Designing an antibody against a HicB-like antitoxin protein

A lone tryptophan sits on a helix of the target, the HicB-like antitoxin domain-containing protein of Enterocloster bolteae. The site around it takes in a tyrosine, a leucine and several glutamates on that helix, along with strands and loops bearing histidines and more acidic residues.

The target sequence is: MTFTYPAVFTPHKNDKGYHVTFPDLQCCEADGPDLEDAVEHAREAAYNWLYLEIEEKTFEFPPQTHMEDIRLEEGEFLKHIMVTVKLLPDND

The starting binder is an antibody Fv: VH: EVQLVESGGGLVQPGGSLRLSCAASGFRFRKYAIHWVRQAPGKGLEWVASIITLRGETYYADSVKGRFTISADTSKNTAYLQMNSLRAEDTAVYYCARGSRYYSSYNLFDYWGQGTLVTVSS VL: DIQMTQSPSSLSASVGDRVTITCRASQSIDNKLAWYQQKPGKAPKLLIYSADRLQSGVPSRFSGSRSGTDFTLTISSLQPEDFATYYCQQDYSSPVTFGEGTKVEIK

Backbone model:
Amino acid sequence: MTFTYPAVFTPHKNDKGYHVTFPDLQCCEADGPDLEDAVEHAREAAYNWLYLEIEEKTFEFPPQTHMEDIRLEEGEFLKHIMVTVKLLPDND
Amino acid sequence: EVQLVESGGGLVQPGGSLRLSCAASGFRFRKYAIHWVRQAPGKGLEWVASIITLRGETYYADSVKGRFTISADTSKNTAYLQMNSLRAEDTAVYYCARGSRYYSSYNLFDYWGQGTLVTVSS
Amino acid sequence: DIQMTQSPSSLSASVGDRVTITCRASQSIDNKLAWYQQKPGKAPKLLIYSADRLQSGVPSRFSGSRSGTDFTLTISSLQPEDFATYYCQQDYSSPVTFGEGTKVEIK
Repeated sequence: MTFTYPAVFTPHKNDKGYHVTFPDLQCCEADGPDLEDAVEHAREAAYNWLYLEIEEKTFEFPPQTHMEDIRLEEGEFLKHIMVTVKLLPDND
Repeated sequence: EVQLVESGGGLVQPGGSLRLSCAASGFRFRKYAIHWVRQAPGKGLEWVASIITLRGETYYADSVKGRFTISADTSKNTAYLQMNSLRAEDTAVYYCARGSRYYSSYNLFDYWGQGTLVTVSS
Repeated sequence: DIQMTQSPSSLSASVGDRVTITCRASQSIDNKLAWYQQKPGKAPKLLIYSADRLQSGVPSRFSGSRSGTDFTLTISSLQPEDFATYYCQQDYSSPVTFGEGTKVEIK
């Protein structure tokens, strides 16, 4: 299954890095020392968040918030983060 | 409500063993890392051991490697710290703490138990 | 191992005072620093993570900042419930390490 969620990128005050939060994924955050690492860490964080929903068989996946409804602080920006989580076949 | 409850502390002689338990409730246990952090009387905090419950990966401070073993039983929502070859310098209050669910950073301790006292004395 | 050096070791202040506590890392740790509050006989409580991000449920009078390897916890107007010991912690690399603590006492 492929999931896409908006992520808020907040620049660090005193270096080139970013902190990343997901409005739709509770307690899902990431941090990277530059944009490329922050994006990769955000993808990994979202993957693990969603994977645990599947592994625990809850399958409760939040809907996406429209980007236009997400409020940003000064210097913040949005990116869509896409993750693919492979569903394992059930044992018969 | 997130709760962590430590048990198993007590008085033990040098060279002895104890097993600490950390019973967790109010959150999905497998979504978080569990850590043990200790505080000697009147002293600061020292990280001891961690387990990433999702993958079962374990990490230890150099001061306890080879003597302590952290484990978890996800069916019981409980983490354990097996402490062997105890020394006087292991005397402390032992806290278990929940690591953040932010999977690029497991090393934030967002909820803590009340602690259990381990005293290692002749 | 990364050493975290806190200063001062203790301070006395009155309710309403602005309090500043400093923590220095022995090497660069990016923004990977947390602040904890511990009251006597209680476990620590997370206040600040990622140097300047406030943990949910923590009053806005608490704030964190960074200048290079120097990190600061500020309490803008000290309240009676803020008399405690404060610890910094780096989460940049294993082993995670804590500062020695700063005890904030009533004047």

All structures and effects here come from comparing computer predictions, and none is measured. Numbering runs sequentially along each chain instead of following an antibody scheme. Each variant is built on and compared with the baseline, the best design so far.

Would heavy-chain R28V+Y102S count as an affinity-maturing change? Heavy-chain R28, in CDR-H1, forms salt bridges with target E53 and E56, while heavy-chain Y102, in CDR-H3, rests against target C27 and C28. No, predicted affinity erodes. The variant cannot be placed reliably on the target, so its contacts are unknown. Losing either the positive charge or the ring could be responsible.

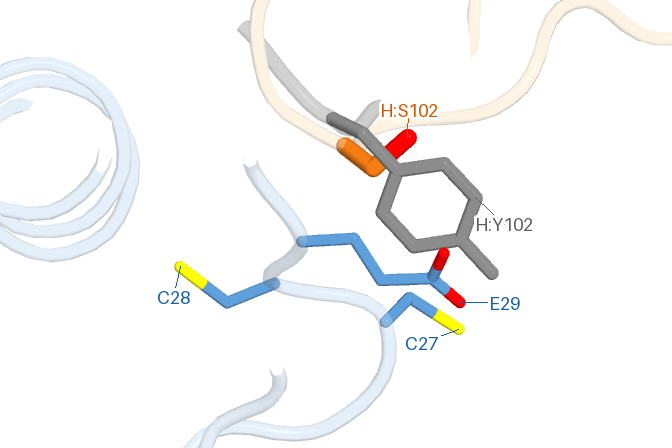
Heavy-chain Y102S is shown with target C27, C28 and E29, with the old side chain gray, the new one orange and target residues blue. Dashes in these pictures mark polar contacts in a single prediction; the description keeps to bonds found in a majority of the models.

Does light-chain N31D+Y49F reduce the binder's hold? Light-chain N31, in CDR-L1, hydrogen-bonds to target H12 and D31, and light-chain Y49, in the framework, lies against target E29 and hydrogen-bonds to it. Yes, the modelled hold is reduced, and no dependable binding arrangement emerges. The aspartate may be repelled by target D31, and phenylalanine lacks the hydroxyl for bonding to target E29, but the two effects cannot be separated.

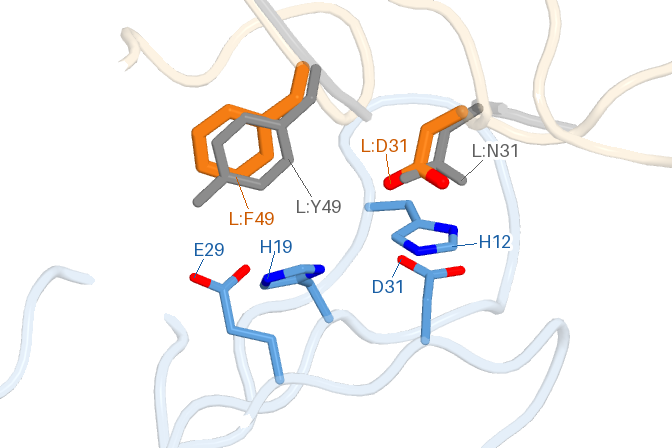
Light-chain N31D+Y49F is laid onto the earlier pose beside target H12, H19, E29 and D31.

Were the binder to carry heavy-chain R28W+Y102E, how would it fare? Again the arginine pairs with target E53 and E56, and the tyrosine meets target C27 and C28. It is predicted to fare worse than the baseline. Its position on the target is uncertain, though removing a positive charge while adding a negative one plausibly suits this acidic site poorly.

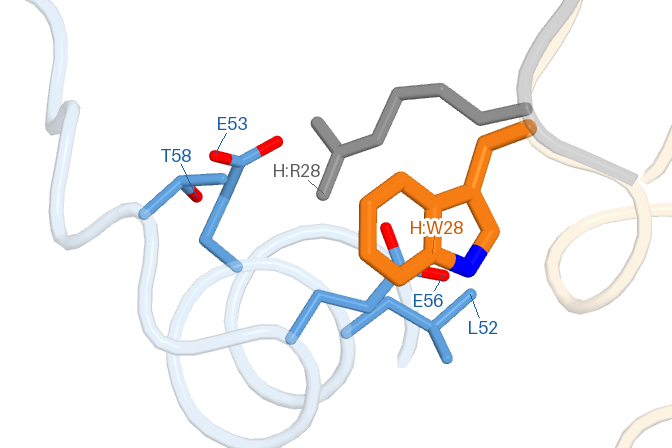
Heavy-chain R28W is laid onto the earlier pose beside target L52, E53, E56 and T58.

Is heavy-chain R30K+Y103V likely to make the binder stickier? Heavy-chain R30, in CDR-H1, lies against target E55 in a salt bridge, and heavy-chain Y103, in CDR-H3, only grazes target E29 and A45. No, it is expected to be less sticky, so the starting design remains the baseline. No trustworthy pose is available to explain why. Lysine keeps the charge, which leaves arginine's shape or tyrosine's bulk as possible losses.

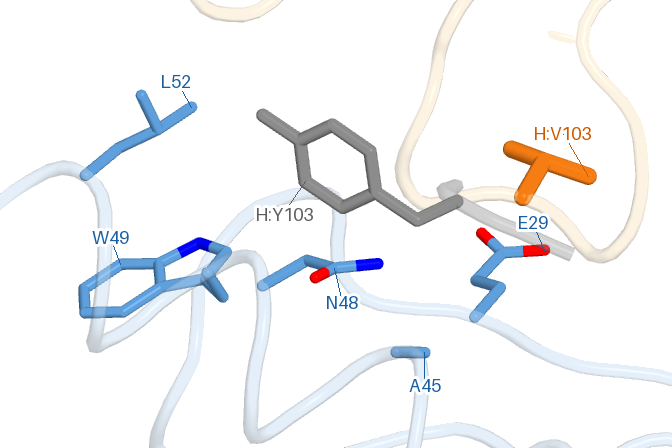
Heavy-chain Y103V is laid onto the earlier pose beside target E29, A45, N48, W49 and L52.

How does heavy-chain K31R + light-chain N31F compare with the baseline? The lysine, in CDR-H1, touches target L52 and pairs with target E53, while the asparagine hydrogen-bonds to target H12 and D31. It far outperforms the baseline in predicted affinity, and both replacements are carried forward.

The arginine keeps the salt bridge and also presses against target E53. The phenylalanine lies on target loop residues H12, D15 and G17. Nearby, light-chain D30 gains contact with target P33, and light-chain S50 and D52 gain hydrogen bonds to target D31 and H12, respectively. Light-chain K32 loses its salt bridge to target D31, and light-chain R66 its backbone hydrogen bond with target N14. A closer fit around the loop may outweigh these losses, though neither replacement can be credited alone.

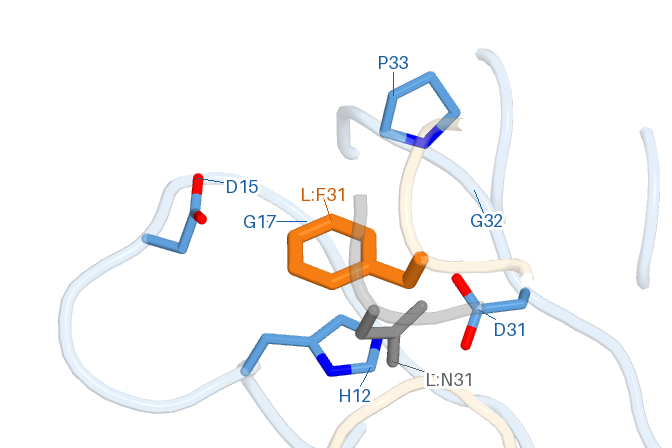
Light-chain N31F is shown with target H12, D15, G17, D31, G32 and P33.

Would heavy-chain Y102F mature affinity? In the present baseline, this tyrosine has no consistent contact with the target. Yes, computed affinity improves, and the replacement is kept. The phenylalanine settles against target E29, and heavy-chain R31 gains contact with target W49. Without a hydroxyl needing water or a bonding partner, the ring may be easier to bury.

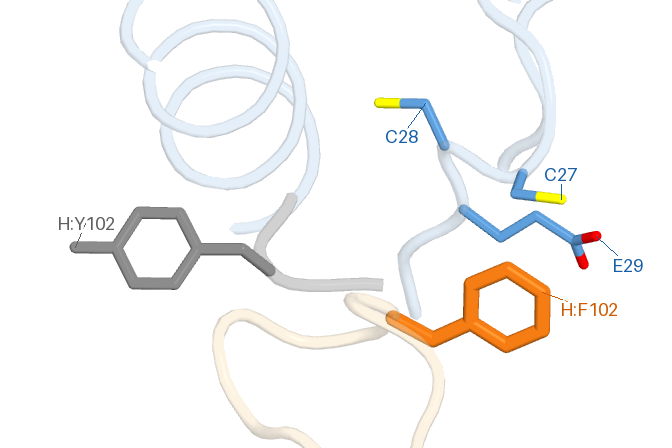
Heavy-chain Y102F is shown with target C27, C28 and E29, with the old binder laid onto the new pose.

Does heavy-chain R101H + light-chain F31Y loosen the hold on the target? The arginine, in CDR-H3, has no lasting target partner, and the phenylalanine covers target H12, D15 and G17. Yes, the predicted hold is greatly reduced. The histidine finds no partner either. The tyrosine stays on target H12 and D15 and hydrogen-bonds to the latter, but leaves target G17. Its hydroxyl may unsettle the ring, or the arginine's charge may matter at a distance.

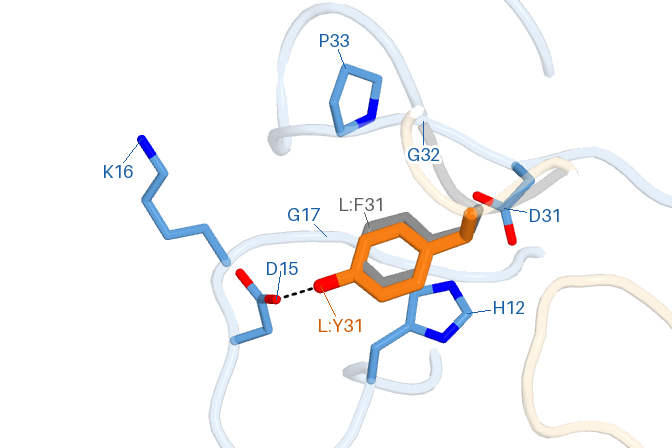
Light-chain F31Y is shown with target H12, D15, G17, P33 and neighboring residues.

How would the binder fare with heavy-chain L54F? This CDR-H2 leucine leans on target E55. It is predicted to do worse than the baseline, and the leucine stays. The ring contacts target Y51 and L52 instead. These seem suitable neighbors for phenylalanine, so the contacts do not explain the decline.

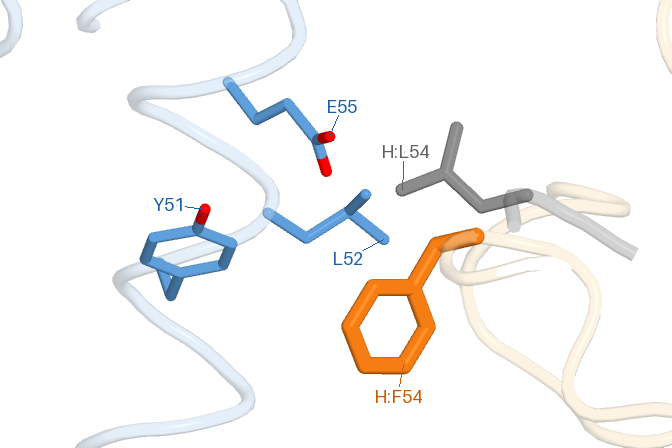
Heavy-chain L54F is shown with target Y51, L52 and E55.

Is heavy-chain R101F + light-chain F31Q likely to give a stickier binder? The arginine makes no stable target contact, while the light-chain ring sits on target H12, D15 and G17. No, the variant is modelled as less sticky. Heavy-chain F101 reaches target A45 and N48, but the glutamine retains only target H12. Among other shifts, heavy-chain F102 and Y103 gain target D31 and H41, respectively, and light-chain D52 loses its hydrogen bond to target H12. The gains may fail to offset a poorer fit on the loop, although either replacement could be at fault.

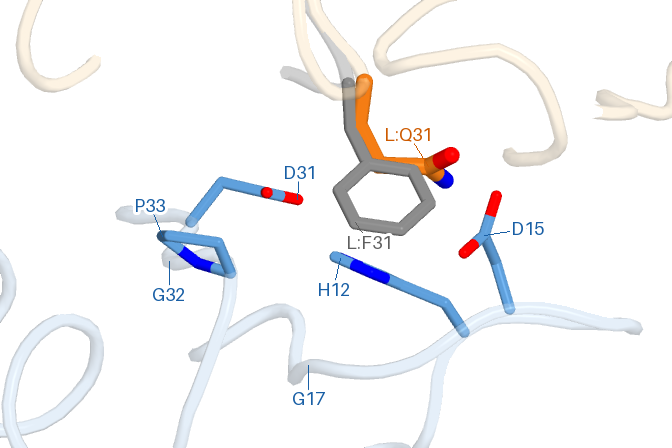
Light-chain F31Q is shown with target H12, D15, G17, D31, G32 and P33.

How does heavy-chain L54F + light-chain S50T compare in affinity? The leucine touches target E55, and the serine, in CDR-L2, hydrogen-bonds to target strand residues H19 and D31. The variant is predicted to outperform the baseline, and both replacements are adopted. The phenylalanine again meets target Y51 and L52, while heavy-chain R31 leaves target W49. Threonine keeps the bond to target H19 and fits against both strand residues. Since heavy-chain L54F alone is unfavorable, the threonine appears to supply the gain in this pairing, perhaps by filling a small gap with its methyl group.

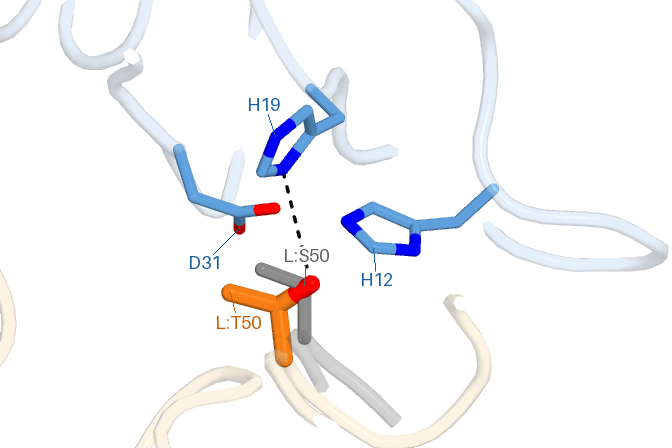
Light-chain S50T is shown with target H12, H19 and D31.

Would heavy-chain R31V + light-chain D30V be an affinity-maturing change? The arginine lies along target L52 and E53, forming a salt bridge with the latter, and the CDR-L1 aspartate touches target P33. No, computed affinity erodes. The light-chain valine still touches target P33, while the heavy-chain valine meets target L52 and E56. Heavy-chain R55 gains a salt bridge to target E55 and heavy-chain R101 engages target W49, but heavy-chain R28 loses its bridge to target E56. Disrupted charge pairing in CDR-H1 is a plausible cause, though it is not isolated.

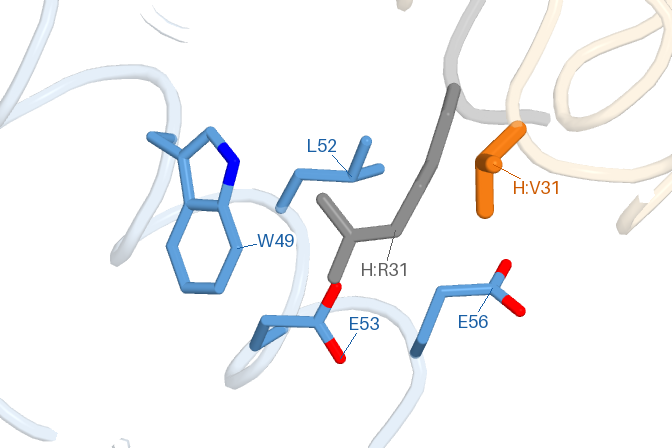
Heavy-chain R31V is shown with target W49, L52, E53 and E56.

Does heavy-chain F102L + light-chain D52N reduce the hold? The phenylalanine now only brushes target A45, N48, W49 and L52, and the CDR-L2 aspartate sits against target H12 and hydrogen-bonds to it. Yes, the predicted hold falls sharply. The leucine skims target C27 and E29, and the asparagine keeps no regular contact. Light-chain F31 also loses target G17 and P33, and light-chain Y49 loses target H19, suggesting a wider loosening of the light chain.

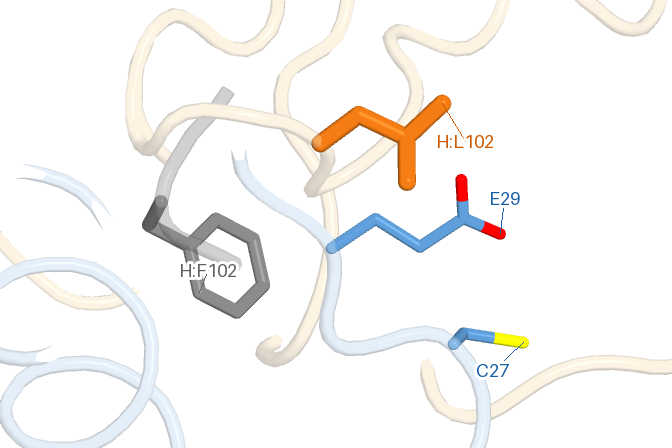
Heavy-chain F102L is shown with target C27 and E29, with the old binder laid onto the new pose.

Were the binder to carry heavy-chain F54Y, how would it do? The existing ring rests on target Y51 and L52. It is expected to be about on par with the baseline, which is retained. Tyrosine keeps only target L52, suggesting that the contact with target Y51 matters little.

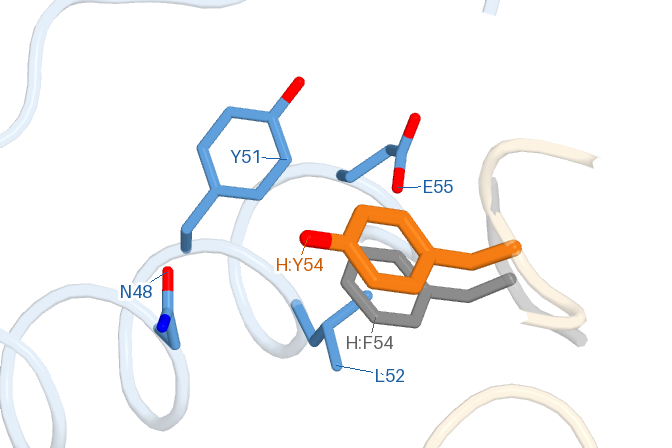
Heavy-chain F54Y is shown with target N48, Y51, L52 and E55.

Is light-chain D52N alone likely to make the binder stickier? The aspartate touches and hydrogen-bonds to target H12. No, it is predicted to be far less sticky. The asparagine disengages, and light-chain F31 and Y49 lose the same contacts as when heavy-chain F102L accompanies it. This replacement therefore suffices for a large loss. The two side chains are similar in size, so the histidine probably favors the charged carboxylate as a hydrogen-bond acceptor.

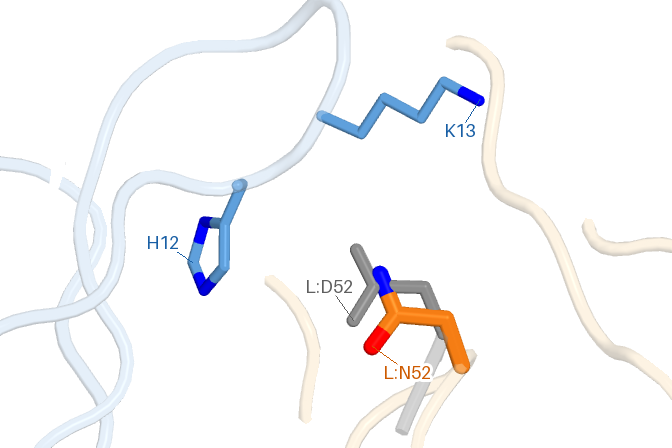
Light-chain D52N is shown with target H12 and K13.

How does light-chain T50I compare with the baseline? The threonine nestles against target H19 and D31 and hydrogen-bonds to the histidine. The variant falls far short in computed affinity. Isoleucine touches target H12, H19 and D31 but cannot make that bond. Light-chain Y49 loses target H19, and light-chain R53 loses its salt bridge to target E29. This polar spot seems to need a hydroxyl, a small side chain, or both.

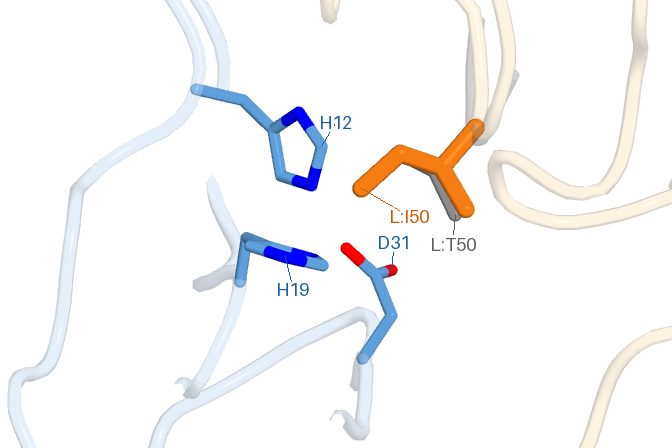
Light-chain T50I is shown with target H12, H19 and D31.

Would heavy-chain R55K mature affinity? This CDR-H2 arginine makes only glancing contact with target Y51. No, predicted affinity stays about flat, and the arginine remains. Lysine has no settled contact, and exchanging one positive residue for another at the margin probably changes little.

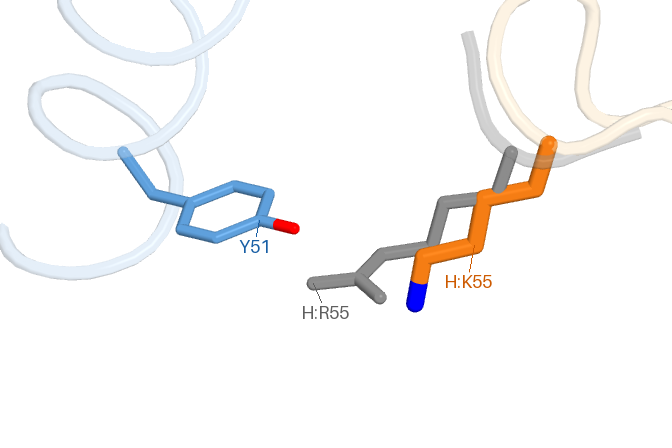
Heavy-chain R55K is shown with target Y51.

The best design overall carries heavy-chain K31R+L54F+Y102F and light-chain N31F+S50T. Its interface is modelled with confidence, and it is predicted to bind far better than the start.

Its sequence is: VH: EVQLVESGGGLVQPGGSLRLSCAASGFRFRRYAIHWVRQAPGKGLEWVASIITFRGETYYADSVKGRFTISADTSKNTAYLQMNSLRAEDTAVYYCARGSRFYSSYNLFDYWGQGTLVTVSS VL: DIQMTQSPSSLSASVGDRVTITCRASQSIDFKLAWYQQKPGKAPKLLIYTADRLQSGVPSRFSGSRSGTDFTLTISSLQPEDFATYYCQQDYSSPVTFGEGTKVEIK

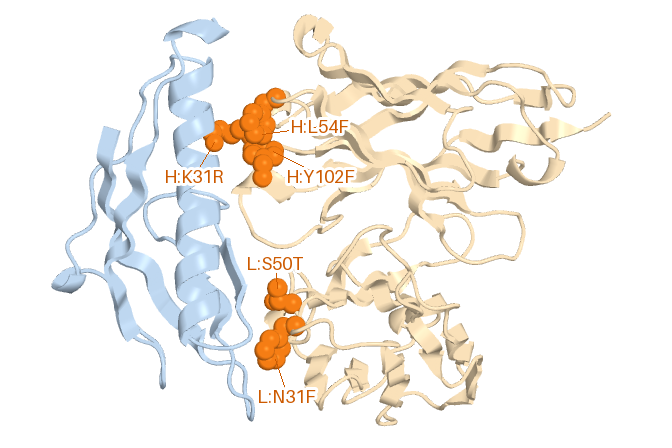
The whole final complex shows the target in pale blue, the binder in pale orange and the side chains that differ from the start as orange spheres.

What does this target want from a binder? Along its acidic helix, the predictions favor positive charge, with arginines at heavy-chain 28, 30 and 31 facing target E53 and E56. Heavy-chain Y103 rests on target W49, and phenylalanine is preferred to tyrosine at heavy-chain 102. Either ring serves at heavy-chain 54, beside target L52, though neither is shown to beat leucine.

On the target's loops and strands, the predictions favor a small hydroxyl-bearing threonine at light-chain 50 for target H19 and an aspartate at light-chain 52 for target H12. Phenylalanine at light-chain 31 also appears favored, though only paired replacements support it. Light-chain Y49 and R53 engage target H19 and E29, and light-chain R66 pairs with target D15. The clearest things to avoid are neutralizing light-chain 52 and placing a larger, nonpolar side chain at light-chain 50. Removing the CDR-H1 arginines also looks unfavorable, on less direct evidence.